# Fitting a minibinder to a fungal SCP domain

The starting design is a 71-residue minibinder that meets its target, an SCP domain-containing protein from Fusarium oxysporum, with two helices and nearby loops.

Target: MRFSSYIVSLMAAGAVAAPHNGNWQNGNKNSKVVTKFDSNFGPSYGLSTDQEKAIHLHNEARKAVGNDPLSWDDTLASGAQEWADHLASKGLLKHSQSDDGENLYMGTSDSPYSAAVKAFLAEDSQYNGEAISGSNYMSFGHYTQCVWKYTTKVGMGVSKDSSGTSWVVARYQKPGNIIGEKPY

Starting design: MTKEQALILLEKMIKGAKEIDPDDPQQLSIPPNLTEIAEDMGIMEMLKGFPKTKEESLELLKAAYEKVKSQ

Here is the predicted structure of the unmutated complex.
């Protein structure tokens, strides 16, 4: 029996492997670029202040490493919301079987979207420019997914359980953390 | 975070780890805030290695829980 810090590396312990070949999520027609202060796009951009802060945090971290910003994707967000609801109902912090990149968080903040992203990004202090491997992913893999060079879209969902715990799911396309590659 | 918040989160992490299928490595999950809990509760020493199995993950989480509870 073994435990691994990667979705991909868990299946290929001790070997460098590409992620599972699922269909990359292409042609996302619900994608949008979110700007914190942009009211010119009208009411179709219904993200909360906390959701806007979450994507802003991603994009500031991506700018810092020279990667392009993410766009919010309503299809990824819808799937993330379904999984967040599932996690909250089960009380389990468990990755889905999705082909998307996926970060999970649970906490008690009143701003759960941005709290989750801050926790993901805090792992930057553990990242020293390594290529992804089965032995290092657990230390910084949430961060490297947030800033992954080929990821262009993010969607998030949050569900609060009866204990007041918020369950946060972030999903990314294209998925990052490919064994043997670097995020930037 | 408070001791009570840390214990609630650790209990949920333990519950999730018990439900991992040891033959399905994609179901394994390490919460991103285990390090935050360890810093806030003064137990960073417990994070010196990577657990390689479901059992090692459970042992680490249960030990962290007991250490926090005893404070």
């Amino acid at each position: 029996m073994r435990f691994s810090s990667y979705i991909v590396s868990l299946m290929a312990a001790g070997a460098v492997a590409a992620p599972h070949n699922g269909n990359w999520q292409n042609g996302n027609k619900n994608s949008k670029v979110v700007t914190k202060f942009d009211s010119n796009f009208g009411p179709s951009y219904g993200l909360s202040t906390d959701q806007e802060k979450a994507i802003h945090l991603h994009n500031e971290a991506r700018k810092a490493v020279g990667n392009d910003p993410l766009s919010w994707d309503d299809t990824l967000a819808s799937g993330a919301q379904e999984w967040a609801d599932h996690l909250a109902s089960k009380g389990l912090l468990k990755h889905s079987q999705s082909d998307d990149g996926e970060n999970l968080y649970m906490g008690t903040s009143d701003s759960p979207y941005s709290a989750a992203v801050k926790a993901f990004l805090a792992e930057d202090s553990q990242y020293n420019g390594e290529a992804i491997s089965g032995s290092n992913y657990m230390s910084f893999g949430h961060y490297t997914q947030c800033v992954w060079k080929y990821t262009t879209k993010v969607g998030m969902g949050v569900s609060k359980d009866s204990s007041g715990t918020s369950w946060v799911v972030a999903r990314y396309q294209k998925p990052g953390n490919i064994i043997g590659e670097k995020p930037y | 975070m408070t001791k009570e918040q840390a214990l609630i989160l650790l209990e949920k992490m333990i519950k999730g780890a018990k439900e991992i299928d040891p033959d399905d490595p994609q179901q394994l999950s390490i919460p991103p805030n285990l390090t935050e809990i360890a810093e806030d509760m003064g137990i960073m020493e417990m994070l010196k290695g990577f657990p390689k199995t479901k059992e090692e993950s459970l042992e680490l989480l249960k030990a962290a829980y007991e250490k926090v509870k005893s404070q």

Along helix 1, the binder's Leu9, Lys12 and Met13 gather around the target's Met106. In helix 2, Pro32 rests against the target's Leu104, Tyr105, Phe120 and His142. Residues numbered above 71 always belong to the target, and lower numbers are the binder's unless stated otherwise.

Nothing here is measured: both structures and outcomes come from computational prediction. Each mutant is built from, and compared with, the best design so far, called the working design.

## Helix 2 and its neighbouring loops

Ser29 only grazes Leu93, His95 and Leu104, while Pro31 leans on Leu93. Do S29D and P31K leave the target bound more firmly?

Prediction: Yes, far more firmly, and both enter the working design. The binder shifts, and Asp29 hydrogen-bonds to His95, His142 and the Leu104 backbone. Lys31 forms a salt bridge with Glu123 and a hydrogen bond to the Ser139 backbone. Both plausibly supply partners for this polar patch, though their contributions cannot be separated.

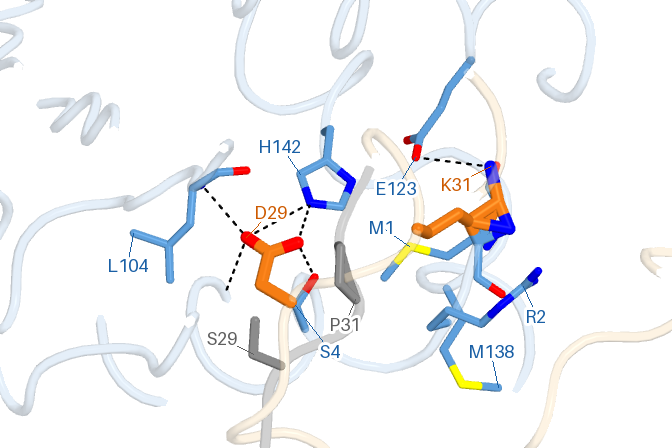
S29D and P31K, with old side chains in gray, new ones in orange, and target residues including Leu104, Glu123, Ser139 and His142 in blue. Only one of the repeated predictions is pictured each time, with dashes for its possible hydrogen bonds; the text counts only contacts that most of the models share.

Pro32 now sits against Ala119, Phe120 and His142. Does P32A bring about stronger binding?

Prediction: No, binding weakens. The binder moves and alanine only brushes those residues, suggesting that proline's ring provides useful bulk or rigidity.

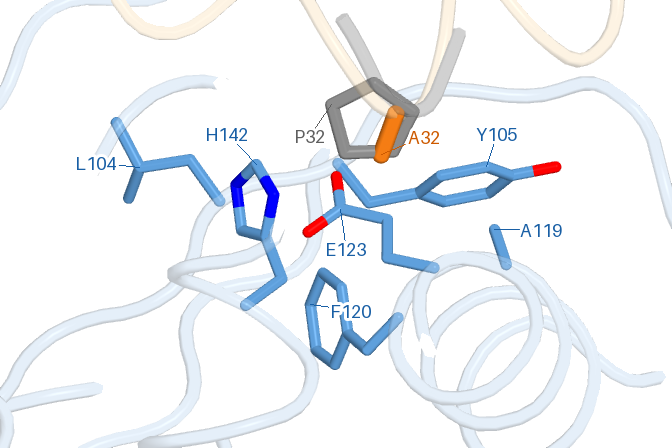
P32A beside the target's Ala119, Phe120 and His142.

Glu36 hydrogen-bonds to Tyr105, and Gly49 has no lasting target contact. Were the binder to carry E36M and G49D, how would it fare?

Prediction: Likely worse than the working design. Met36 still touches Tyr105 but loses the hydrogen bond, and Asp49 finds no partner. Lys31 also loses its salt bridge, so missing polar contacts may explain the decline.

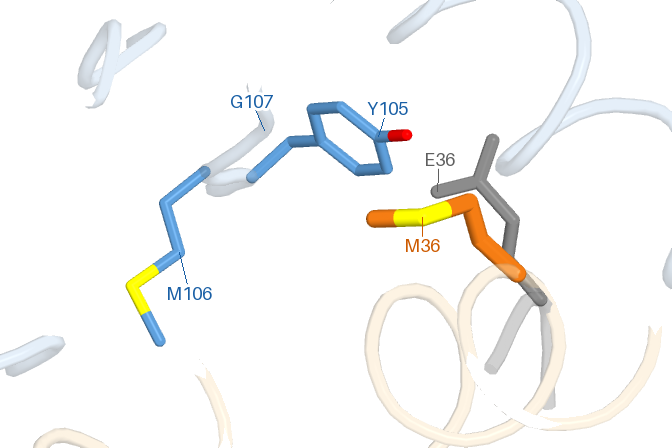
E36M near the target's Tyr105, Met106 and Gly107.

Lys31 pairs with Glu123, and Phe50 rests on Ser139. Do K31P and F50I give a firmer hold?

Prediction: No, a far looser one. Pro31 returns to Leu93, Ile50 meets Met138, and in the altered pose Asp29 no longer nestles against Leu104 or His142. Losing lysine's polar contacts is a plausible cause, but F50I may contribute.

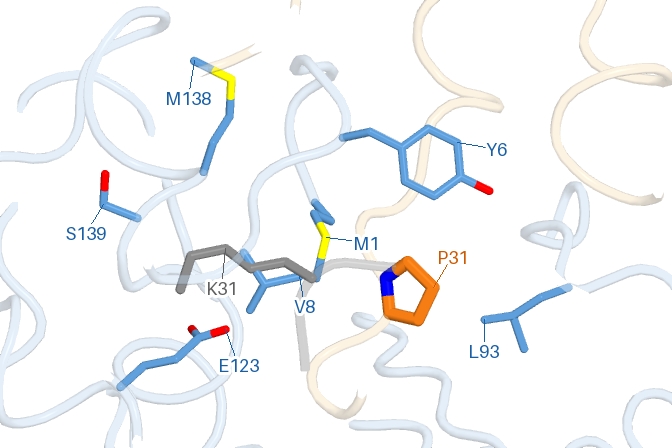
K31P with the target's Leu93, Glu123, Met138 and Ser139.

## The rim of the interface

Ile8 skims Ser163 and Thr165. Gln26 touches the target's Phe3 and Tyr6 and hydrogen-bonds to Tyr137. Do I8K and Q26E strengthen binding?

Prediction: Yes, stronger binding results, and both are carried forward. Lys8 makes no persistent contact, and Glu26 keeps only the bond to Tyr137. The contacts do not explain this gain.

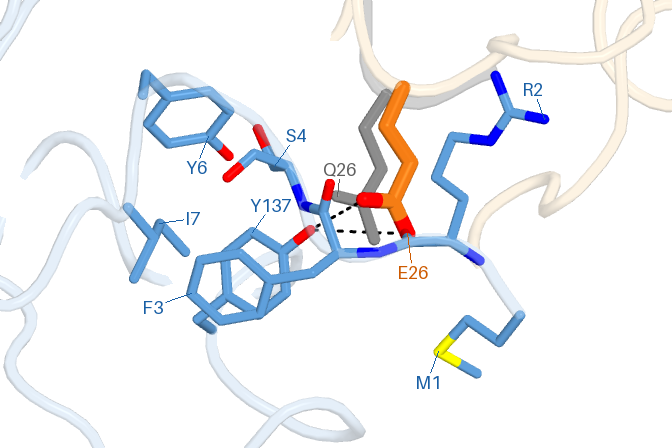
Q26E among the target's Phe3, Tyr6 and Tyr137.

## Around Phe120 and the histidines

In the updated working design, Pro32 lies against Phe120 and His142. How would P32A fare in this setting?

Prediction: Likely far worse. The binder shifts, leaving alanine in only glancing contact with Leu104 and His142. Again, the ring appears to help seat helix 2.

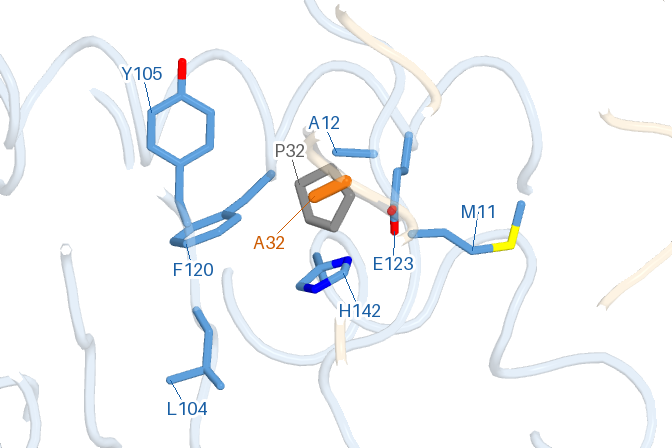
P32A near the target's Leu104, Phe120 and His142.

Asp29 bonds to His95 and His142, and Lys31 to Glu123. Do D29Q and K31P leave the target more firmly bound?

Prediction: No, far less firmly. The binder cannot be placed reliably, so its new contacts are unknown. Removing both charges may deprive it of an anchor.

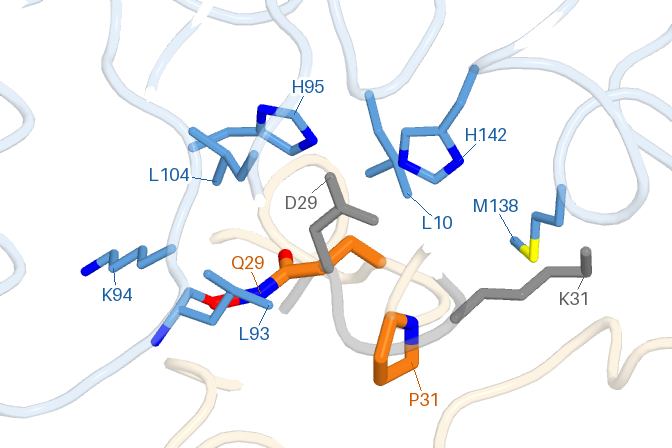
D29Q and K31P with the target's Leu93, His95, Leu104 and His142.

Asp29 fits against the histidines, while Phe50 touches Met138 and Ser139. Do D29E and F50Q produce stronger binding?

Prediction: No, binding weakens greatly, and no dependable pose emerges. Glutamate keeps the charge but reaches farther, so length may matter, although losing Phe50 could also be responsible.

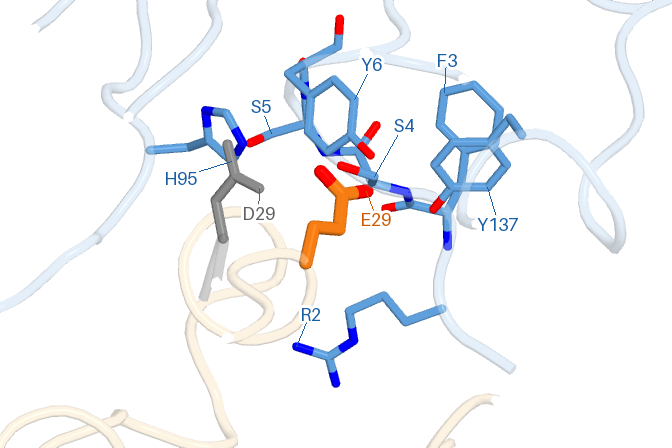
D29E, laid onto the earlier design's pose, near the target's Tyr6, His95 and Tyr137.

Glu26 hydrogen-bonds to Tyr137, and Asp29 to both histidines. How would a binder with E26S and D29S compare?

Prediction: Likely far worse. Ser26 touches the target's Tyr6 instead. Ser29 keeps the backbone bond with Leu93 and stays against His95 and Leu104, but the histidine hydrogen bonds vanish. Short, neutral serines seem poor substitutes for these acids.

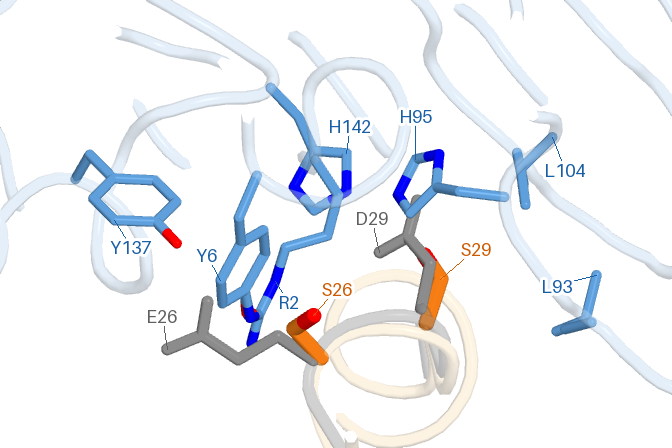
E26S and D29S with the target's Tyr6, His95, Tyr137 and His142.

## The Met106 strand

Asn33 touches Tyr105 and Met106 and hydrogen-bonds to the latter's backbone. Does N33T tighten the hold?

Prediction: Yes, by a large margin, and it joins the working design. Thr33 keeps both interactions with Met106 while letting go of Tyr105. In helix 1, Gln5 settles against Thr108, and Leu9 against Gly107 and Thr108, though Lys12 leaves Met106. Compact, branched threonine may preserve the hydrogen bond while letting helix 1 fit better.

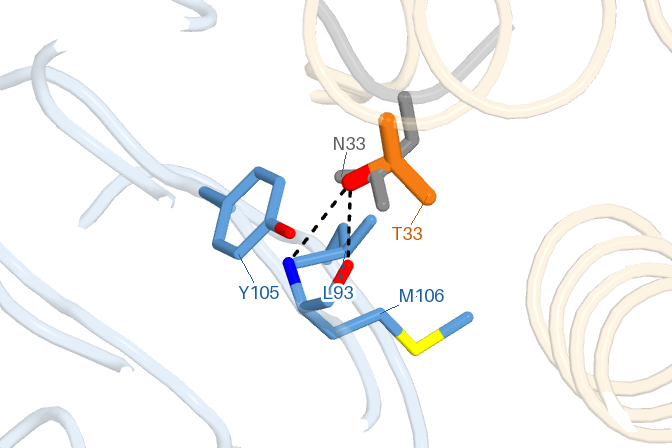
N33T beside the target's Leu93, Tyr105 and Met106.

## The central loop and the start of helix 2

Asp29 holds the histidines, and Pro32 contacts Ala119, Phe120 and His142. Do D29Y and P32L bring stronger binding?

Prediction: No, binding is much weaker. The binder's position becomes uncertain, perhaps because the larger side chains crowd a closely fitted site.

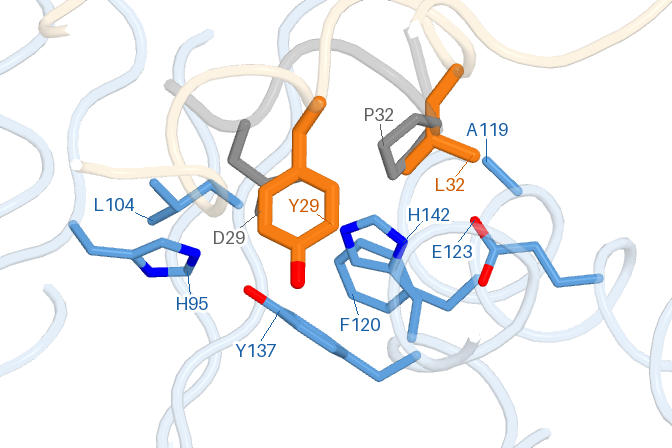
D29Y and P32L with the target's His95, Ala119, Phe120 and His142.

Ile20 rests on Leu92 and Lys94, while Asp29 links His95 and His142. Were the binder to carry I20S and D29I, how would it do?

Prediction: Likely far worse. The binder moves, Ser20 loses touch with the target, and Ile29 lies against Leu93 and His95 without hydrogen bonds. Lost packing at one position and lost polar pairing at the other could both count.

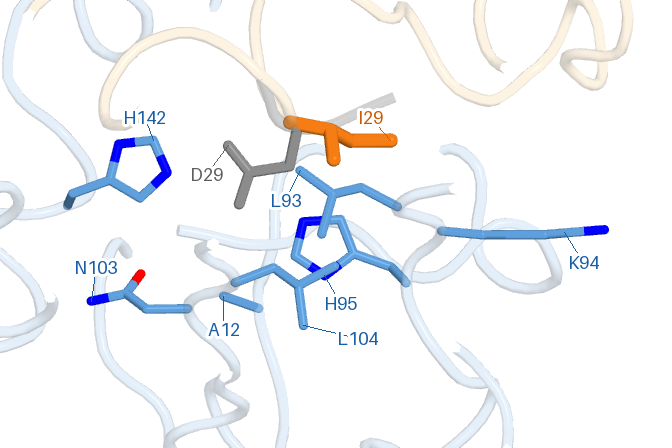
D29I among the target's Leu93, His95, Leu104 and His142.

Ile30 leans on Leu93, and Pro32 on Ala119, Phe120 and His142. Do I30D and P32A secure the target more firmly?

Prediction: No, less firmly. In a shifted pose, Asp30 hardly reaches Leu93, and Ala32 keeps Ala119 and Phe120 but loses His142. An acid is a poor partner for leucine, but P32A alone is unfavorable in earlier designs, so the effect of I30D is unclear.

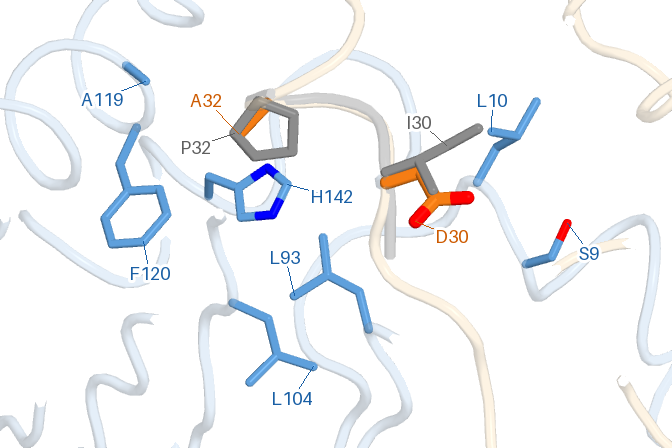
I30D and P32A with the target's Leu93, Ala119, Phe120 and His142.

## Contacts along both helices

Lys12 forms a salt bridge with Asp161, hydrogen-bonds to Ser163 and touches Thr165. Leu47 has no regular target partner. Do K12R and L47A strengthen binding?

Prediction: No, binding weakens. Arg12 keeps both polar links and adds a hydrogen bond to Thr165, Ala47 grazes Gln126, and Leu9 loses Met106. That lost packing, or a change within the binder from shortening Leu47, may outweigh the added bond.

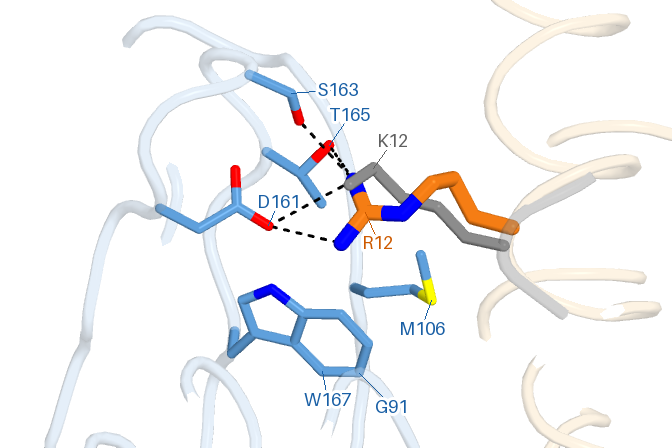
K12R near the target's Met106, Asp161, Ser163 and Thr165.

Asp29 bonds to the histidines, and Thr33 to the Met106 backbone. How would a mutant with D29V and T33Q fare?

Prediction: Likely far worse, with no trustworthy placement on the target. Valine's side chain cannot hydrogen-bond, and glutamine may be too long for threonine's place. Either could be the cause.

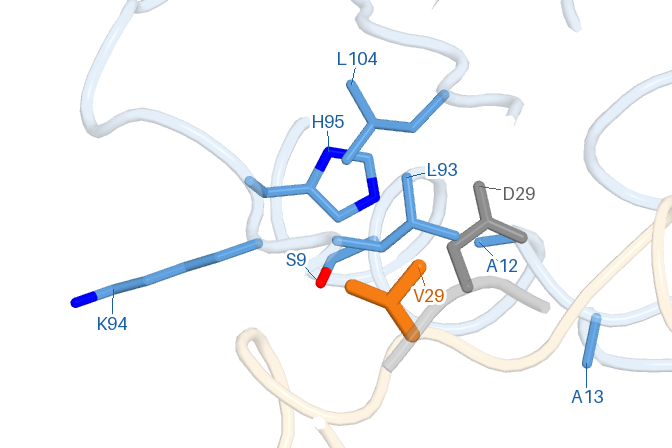
D29V beside the target's Leu93, Lys94, His95 and Leu104.

Gly16 makes faint contact with Gly91 and Leu92, while Pro32 sits on Ala119, Phe120 and His142. Do G16M and P32Q give a firmer grip?

Prediction: No, a far weaker one. Met16 spreads over Gly91, Leu92, Leu93 and Met106, and Gln32 hydrogen-bonds to Glu123 and His142 but leaves Phe120. The binder shifts, and Leu9, Ile20 and Gln27 each lose some packing. The new contacts apparently come at the expense of the overall fit.

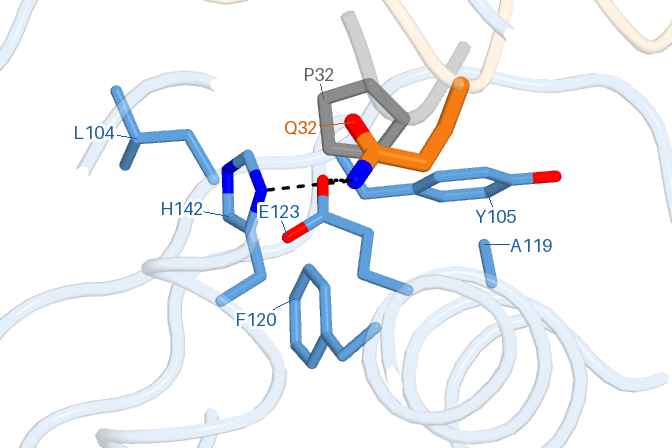
P32Q with the target's Ala119, Phe120, Glu123 and His142.

## The whole interface

The best design overall carries I8K, Q26E, S29D, P31K and N33T. It is predicted to bind far better than the starting design, with a confidently modelled interface.

Final design: MTKEQALKLLEKMIKGAKEIDPDDPEQLDIKPTLTEIAEDMGIMEMLKGFPKTKEESLELLKAAYEKVKSQ

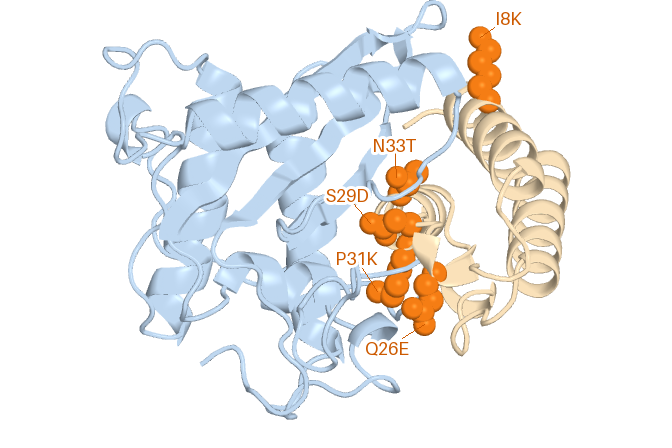
The final complex, with the target in pale blue, the binder in pale orange and side chains that differ from the start as orange spheres.

The predictions favor a closely fitted stretch from binder positions 29 to 33. Single mutations give the clearest evidence: rigid proline at 32 against Phe120 and His142, and compact, polar threonine at 33 on Met106. Aspartate at 29, linking His95 and His142, and lysine at 31, paired with Glu123, also appear important, although neither is ever changed alone.

Around this core, the favored design keeps hydrophobic Leu9 and Met13 on Met106, Ile20 on Leu92 and Ile30 on Leu93, with Lys12 paired to Asp161 and Glu36 bonded to Tyr105. Lys8 and Glu26 help as a pair, for unclear reasons.

The predictions argue against replacing Pro32 or Asp29, even with a similar residue, and against adding bulk or hydrogen bonds at the cost of the existing fit.